Designing a minibinder against a Pseudoalteromonas rubra carrier domain

This site on a carrier domain-containing protein from Pseudoalteromonas rubra posed a mixed problem: covering exposed hydrophobic side chains while accommodating the acidic groups around them.

Target: MKSEIENLPFYRVLCEAIENVQAESLSVFTSLESEDDLHNMSIQRLGLDSVQIFELVGNIEDLFSITLSDAQVFECKTLGELRSLCEENGVC

Starting 85-residue minibinder: SRLEEYKEELSEIVRAAETATPEELRRLTEEAVEVLKEVKRLMPDDEELNEKIDAFLEKAEEIRSYEEFLELIQSVFRALRRALR

This is the structural model for those sequences.
């Protein structure tokens, strides 16, 4: 289960994007047991303020070489929703 | 750089706005407006950034909540990030 999560391309990029903003936030992932746990996690559980969230999204866009709609990003509440948005923009 | 300093000022405003009362939010929005006018002067040829700034300036007097403030300012931050690369 943990290895299943660690092999997800979205998970690897998310961790890198978070590390560049606030590496201490990565501790929320040490107890993840399933893809469902990851996808249901509220973005707010990362403990980032709004400015840090802006930077996180920018890091994700850079790492995947995509551009996400501002309105759609604003509507995302969970990591699963953010992943779905990335997949809609060409991320596998 | 001067643009990075303005981005930091905006960041502090956004953080203060998160816990602001309605009156404090109005003051912080006015502070953001003044910073954004200076960003426009600094970056007159960046069409994307100026478009996002103009959108904020047009709605600034109508902002009544942190959510409304964030929705408008996030587009500016993303354009600022691109301008700084």
């Amino acid at each position: 289960m943990k290895s299943e999560i660690e092999n997800l391309p979205f998970y690897r990029v998310l961790c890198e994007a978070i590390e560049n903003v606030q590496a201490e936030s990565l501790s929320v992932f040490t107890s993840l047991e399933s893809e469902d746990d990851l996808h249901n996690m509220s973005i707010q559980r990362l403990g980032l303020d709004s400015v840090q969230i802006f930077e996180l999204v920018g890091n994700i866009e850079d790492l995947f070489s995509i551009t996400l709609s501002d309105a759609q990003v604003f509507e995302c509440k969970t990591l699963g929703e953010l992943r779905s948005l990335c997949e809609e923009n060409g991320v596998c | 750089s001067r643009l990075e300093e303005y981005k930091e000022e905006l960041s502090e405003i956004v953080r203060a706005a998160e816990t602001a009362t309605p009156e404090e939010l109005r003051r912080l929005t006015e502070e953001a407006v003044e910073v954004l006018k200076e960003v426009k002067r600094l970056m007159p040829d960046d069409e994307e950034l100026n478009e996002k700034i103009d959108a904020f300036l047009e709605k600034a007097e109508e902002i009544r909540s942190y959510e409304e403030f964030l929705e408008l300012i996030q587009s500016v931050f993303r354009a600022l990030r691109r301008a700084l690369r």

The binder's first and fourth helices faced target Val51, Phe54 and Phe74 and their acidic neighbours. All structures and binding outcomes here were computed, and none was measured. Each mutant was made from, and compared with, the reference, meaning the best design so far.

The short version for p.Lys7Asp, p.Arg15Glu, p.Leu70Gly and p.Arg78Leu: far worse predicted binding. Binder Lys7 had paired with target Glu55, Arg15 with Asp49, and Arg78 with Glu61 and Asp70, while Leu70 covered both target phenylalanines. The mutant could not be placed reliably, perhaps because charge repulsion compounded lost packing.

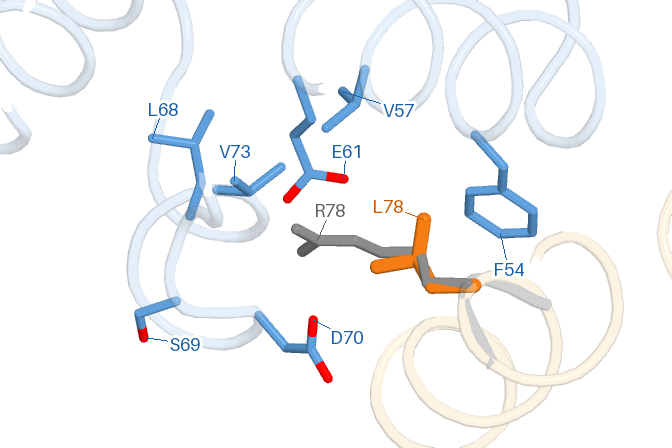
Here p.Arg78Leu is overlaid on the reference pose, old side chain gray and new orange, with target residues including Glu61 and Asp70 in blue. Throughout, dashed lines are the polar contacts of just the one model drawn; only those that persist from model to model count as bonds in the text.

The binder was altered by p.Glu67Arg, p.Gln74Ile and p.Ser75Gly. Its predicted grip tightened, making this the reference. On helix 4, Arg67 added a salt bridge to target Glu75, and Ile74 reached target Val73 alongside both phenylalanines. Better charge matching and hydrophobic packing may have outweighed the hydrogen bonds to target Asp70 lost with Gln74 and Ser75.

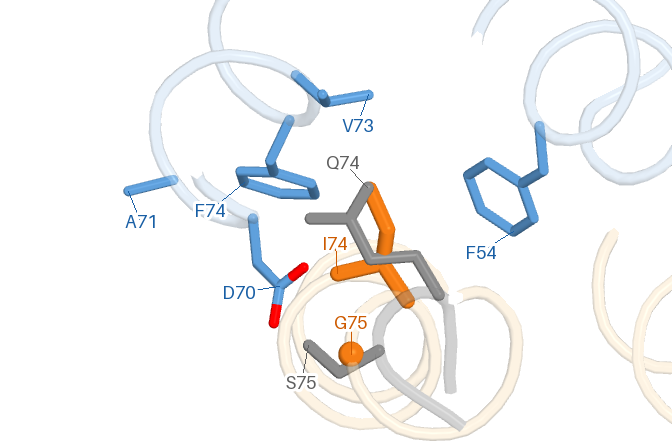
Mutations p.Gln74Ile and p.Ser75Gly beside target Phe54, Asp70, Val73 and Phe74.

The p.Phe77Tyr mutant probably bound better, according to the prediction, and became the reference. Its ring, on helix 4, still lay against target Val51 and Phe54 but now also touched and hydrogen-bonded to Glu55. Tyrosine apparently suited this boundary between nonpolar and acidic surface.

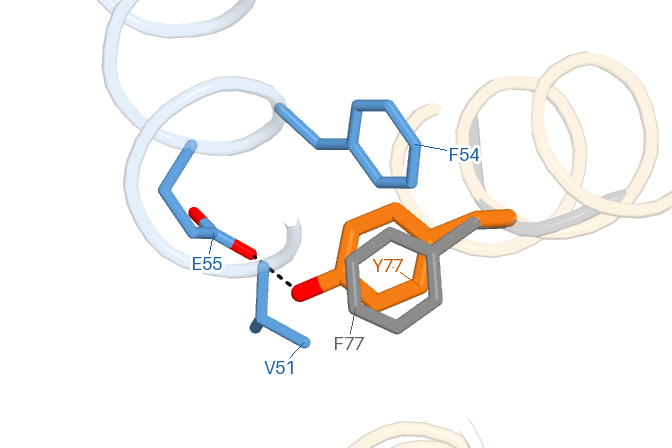
Mutation p.Phe77Tyr with target Val51, Phe54 and Glu55.

With p.Ile74Met, p.Tyr77Ser and p.Arg81Asn in place, the binder was expected to bind far worse. Met74 traded target Val73 for Asp70, Ser77 retained only target Phe54, and Asn81 lost arginine's links to target Glu55, Gly58, Asn59 and Asp62. A new bridge from binder Arg82 to target Glu61 evidently could not compensate.

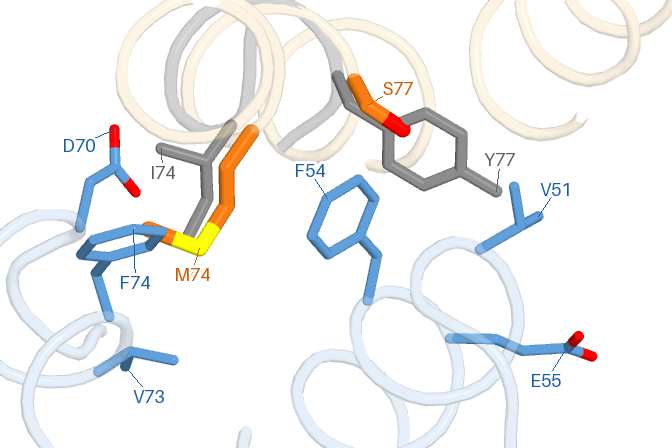
Mutations p.Ile74Met and p.Tyr77Ser near target Val51, Phe54, Glu55 and Val73.

The short version for p.Val14Ile, p.Tyr66Phe, p.Glu71Phe and p.Arg85Gln: better predicted binding, and all were carried forward. Ile14 and Phe71 offered more hydrophobic surface to their existing target partners, Val51 and Phe74. Phe66 lost the hydrogen bond to target Ser50, but binder Glu18 gained one. Gln85 replaced a salt bridge to target Asp62 with a hydrogen bond. No single mutation could be credited.

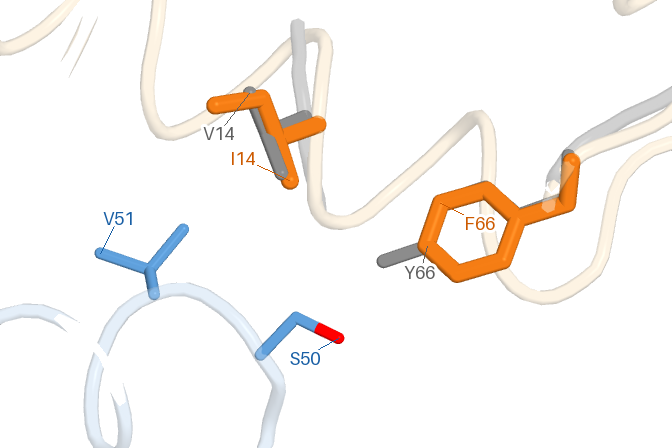
Mutations p.Val14Ile and p.Tyr66Phe beside target Ser50 and Val51.

The binder was altered by p.Leu70Glu. Its modelled grip stayed about the same, so the reference stood. Glu70 still met target Phe54 and Phe74 and added a hydrogen bond to Ser50, possibly offsetting the cost of placing a charge there.

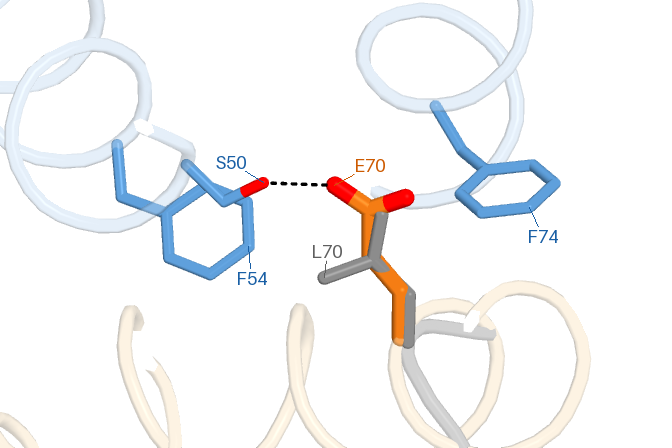
Mutation p.Leu70Glu with target Ser50, Phe54 and Phe74.

The mutant carrying p.Leu70Tyr, p.Arg78Glu and p.Arg81His was predicted to bind far worse. No trustworthy arrangement emerged, leaving its contacts unknown. Both binder arginines had paired with target acids, and Glu78 would presumably have repelled target Glu61 and Asp70.

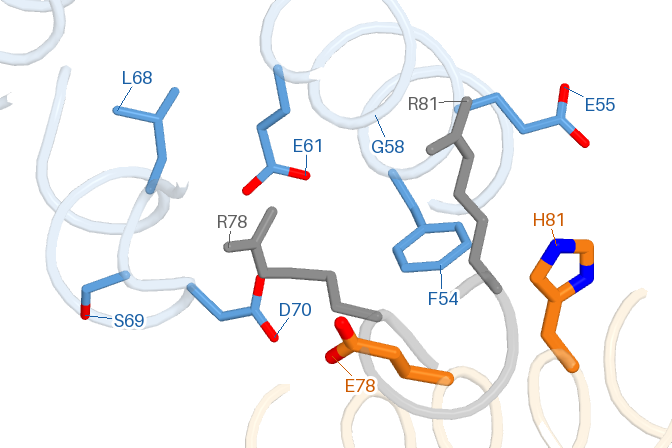
Mutations p.Arg78Glu and p.Arg81His with target Glu55, Gly58, Glu61 and Asp70.

With p.Lys7Arg, p.Arg67Met, p.Leu70Ile and p.Arg78Glu in place, computed binding was again far worse, and the binder's position uncertain. The mutations at 7 and 70 were conservative, while Met67 removed a positive charge near target Phe74. Reversing the charge that had engaged target Glu61 and Asp70 was the likeliest culprit, though it was not isolated.

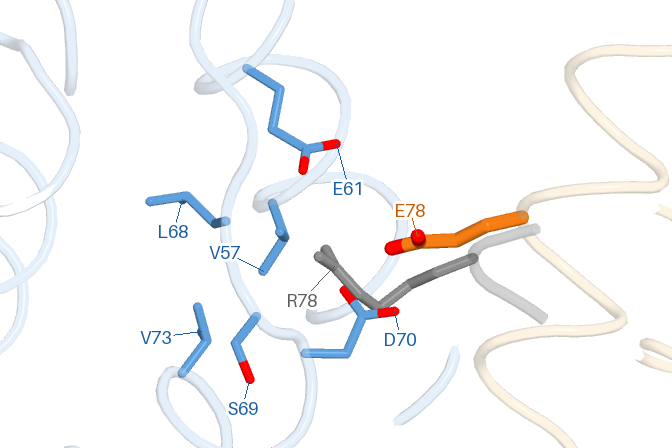
Mutation p.Arg78Glu with target Glu61, Leu68 and Asp70.

The short version for p.Ser11Ala: essentially no predicted change, and serine stayed. Either side chain rested against target Val51 from helix 1, suggesting that the hydroxyl contributed little.

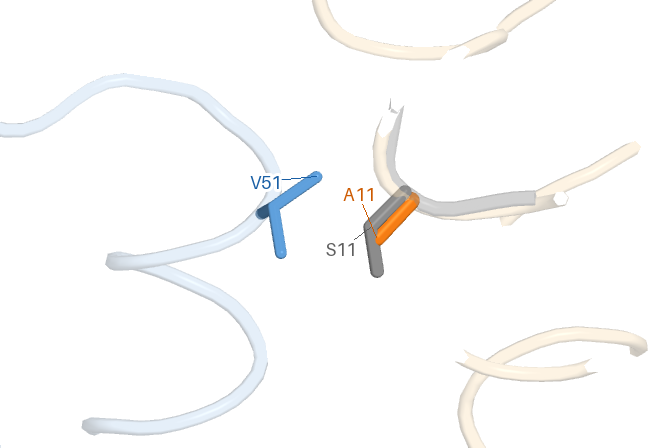
Mutation p.Ser11Ala beside target Val51.

The binder was altered by p.Phe71Ile, p.Arg81His and p.Gln85Arg. Its predicted grip loosened greatly. Ile71 still touched target Phe74, and Arg85 regained its bridge to target Asp62, but binder Ile74 lost target Val73. His81 contacted target Gly58 and Asp62 without arginine's salt bridges, suggesting that a shorter, mostly neutral side chain was a poor substitute.

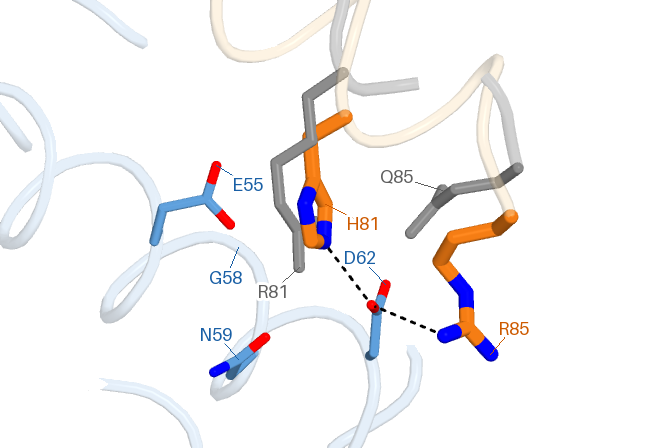
Mutations p.Arg81His and p.Gln85Arg near target Glu55, Gly58, Asn59 and Asp62.

The mutant carrying p.Ile14Thr, p.Arg67Lys and p.Leu70Gly probably bound far worse, going by the modelling. Thr14 and Lys67 kept their respective target partners, Val51 and Phe74, but Gly70 scarcely reached the target phenylalanines, and binder Tyr77 no longer nestled against target Glu55. Neighbouring binder residues gained contacts, apparently without making up for the missing hydrophobic bulk.

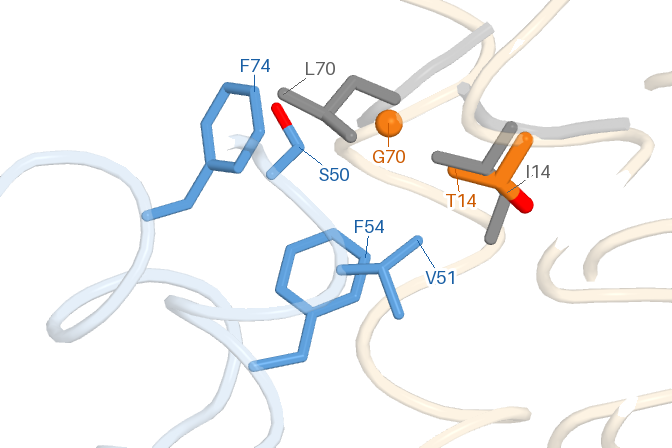
Mutations p.Leu70Gly and p.Ile14Thr with target Val51, Phe54 and Phe74.

With p.Phe71Trp in place, the binder was expected to bind about equally, and Phe71 stayed. The larger ring kept target Phe74 and also reached Ala71, without evident benefit.

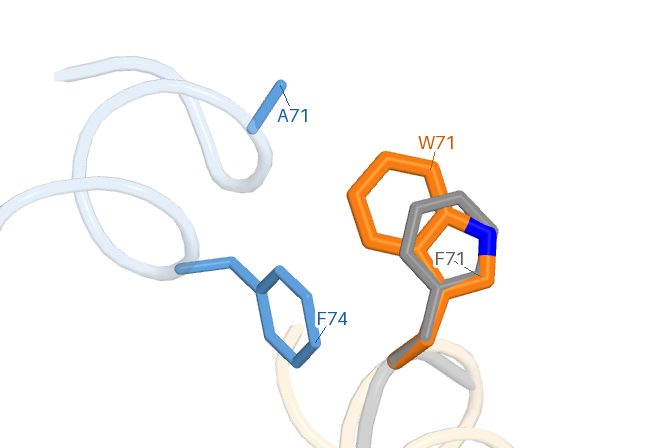
Mutation p.Phe71Trp beside target Ala71 and Phe74.

The short version for p.Lys7Asn, p.Glu18Leu, p.Arg67Ser and p.Gly75Asp: far worse predicted binding, with no dependable placement. The mutations removed side chains that had bridged to target Glu55, hydrogen-bonded to Ser50 and leaned on Phe74. Binder Asp75 might also have repelled nearby target Asp70.

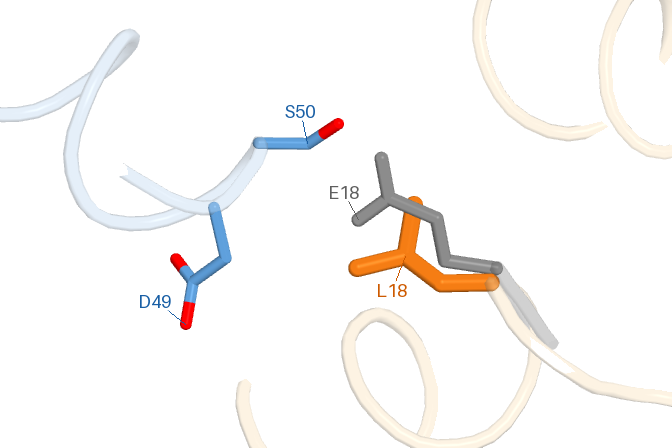
Mutation p.Glu18Leu overlaid on the reference pose, near target Asp49 and Ser50.

The binder was altered by p.Lys52Arg. Its computed grip remained much as it was, and lysine was retained. In the reference, this helix 3 residue formed a salt bridge with target Asp70, and arginine did the same.

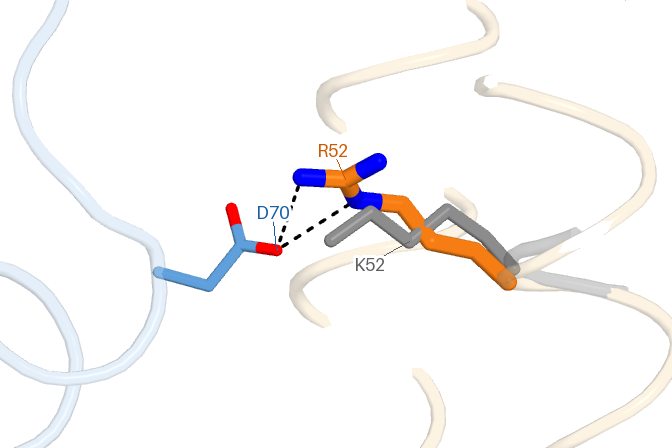
Mutation p.Lys52Arg with target Asp70.

The mutant carrying p.Ile14Leu, p.Leu70Arg, p.Ile74Tyr and p.Arg82Ala was predicted to bind far worse. Leu14 and Arg70 gained contacts, including with target Ser50, and Arg82 had only grazed target Thr67. However, Tyr74 exchanged target Phe74 for Asp70, and binder Arg15 lost its packing against target Asp49. Crowding was possible, but the contacts did not explain so large a drop.

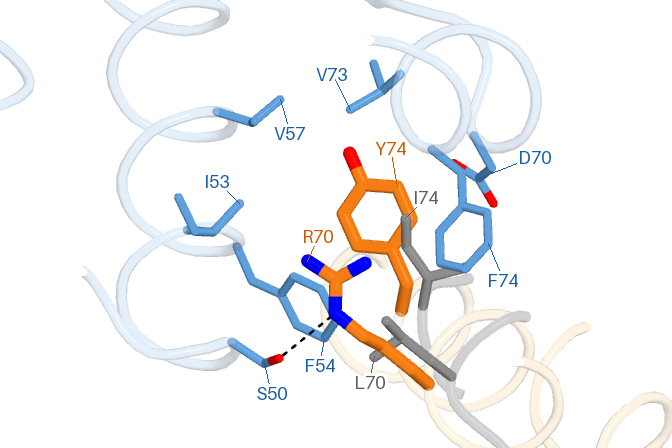
Mutations p.Ile74Tyr and p.Leu70Arg near target Ser50, Phe54, Asp70 and Phe74.

With p.Arg78Phe in place, modelled binding was about the same, and the reference stood. The salt bridges to target Glu61 and Asp70 disappeared, as did a hydrogen bond to the Leu68 backbone. The ring instead settled against target Phe54 and Val57, so hydrophobic contact apparently could replace charge pairing here.

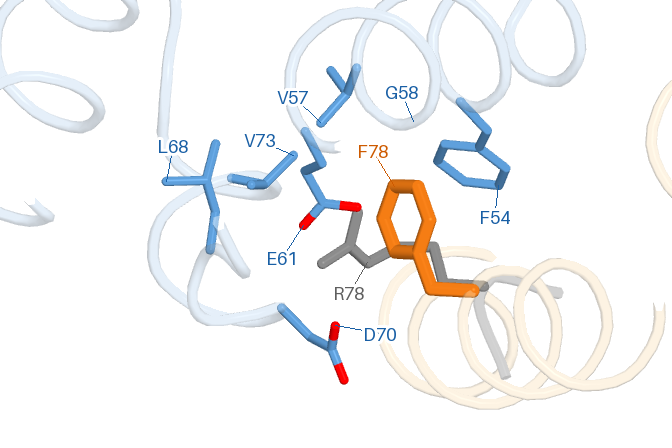
Mutation p.Arg78Phe with target Phe54, Val57, Glu61 and Asp70.

The short version for p.Arg67Tyr, p.Ile74His and p.Arg78Ile: worse predicted binding. Tyr67 kept target Phe74, while the more polar His74 swapped target Val73 for Asp70. Ile78 gave up arginine's polar links and reached target Phe54 but not Val57, perhaps compensating less fully than phenylalanine had.

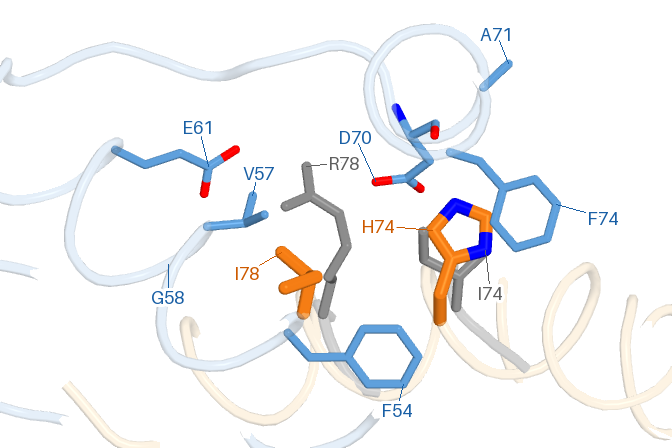
Mutations p.Ile74His and p.Arg78Ile near target Phe54, Val57, Asp70 and Phe74.

The binder was altered by p.Glu18Arg, p.Val39Ala, p.Asn50Ser and p.Phe71Pro. Its predicted grip loosened. Arg18 lost glutamate's hydrogen bonds to target Ser50, while binder positions 39 and 50 made no lasting target contact before or after. Pro71 still touched target Phe74 but binder Arg67 no longer did, possibly because proline disturbed helix 4.

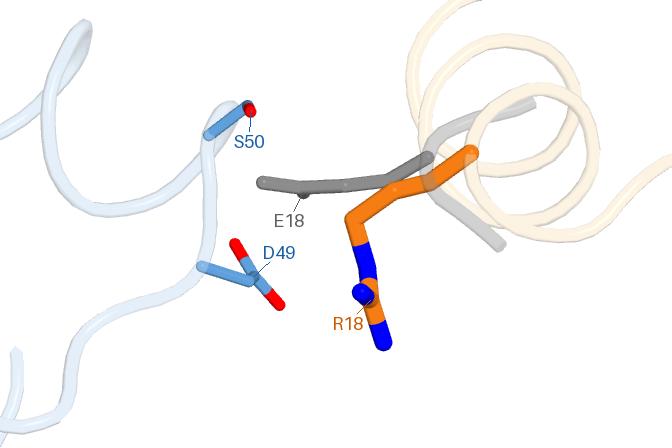
Mutation p.Glu18Arg beside target Asp49 and Ser50.

The best design combined p.Val14Ile, p.Tyr66Phe, p.Glu67Arg, p.Glu71Phe, p.Gln74Ile, p.Ser75Gly, p.Phe77Tyr and p.Arg85Gln. It had a confidently modelled interface and far better predicted binding than the start.

Final sequence: SRLEEYKEELSEIIRAAETATPEELRRLTEEAVEVLKEVKRLMPDDEELNEKIDAFLEKAEEIRSFREFLFLIIGVYRALRRALQ

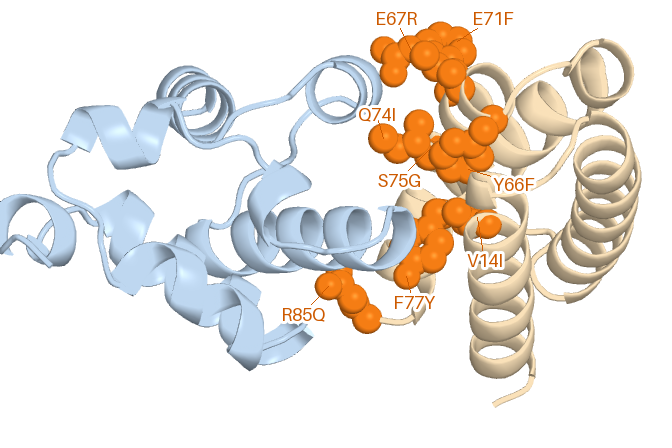
The final complex, with the target pale blue, the binder pale orange and side chains differing from the start as orange spheres.

Overall, the predictions favored hydrophobic cover for target Val51, Phe54, Val73 and Phe74, supplied by binder Ile14, Leu70, Ile74 and an aromatic ring at 71. Binder Tyr77, the only improvement isolated by a single mutation, joined that packing to a hydrogen bond with target Glu55. Around this centre, they favored positive binder side chains at 7, 15, 52 and especially 81 facing the target's acids, plus Glu18 beside target Ser50, although that evidence came mostly from contacts and combined mutations.

Binder position 78 accepted either arginine's salt bridges or phenylalanine's packing, 70 tolerated glutamate, and 11 took serine or alanine. The combinations predicted to bind worse argued against acids at binder positions 7, 15 and 78, glycine at 70, proline at 71, polar rings at 74, and short replacements for Tyr77 or Arg81.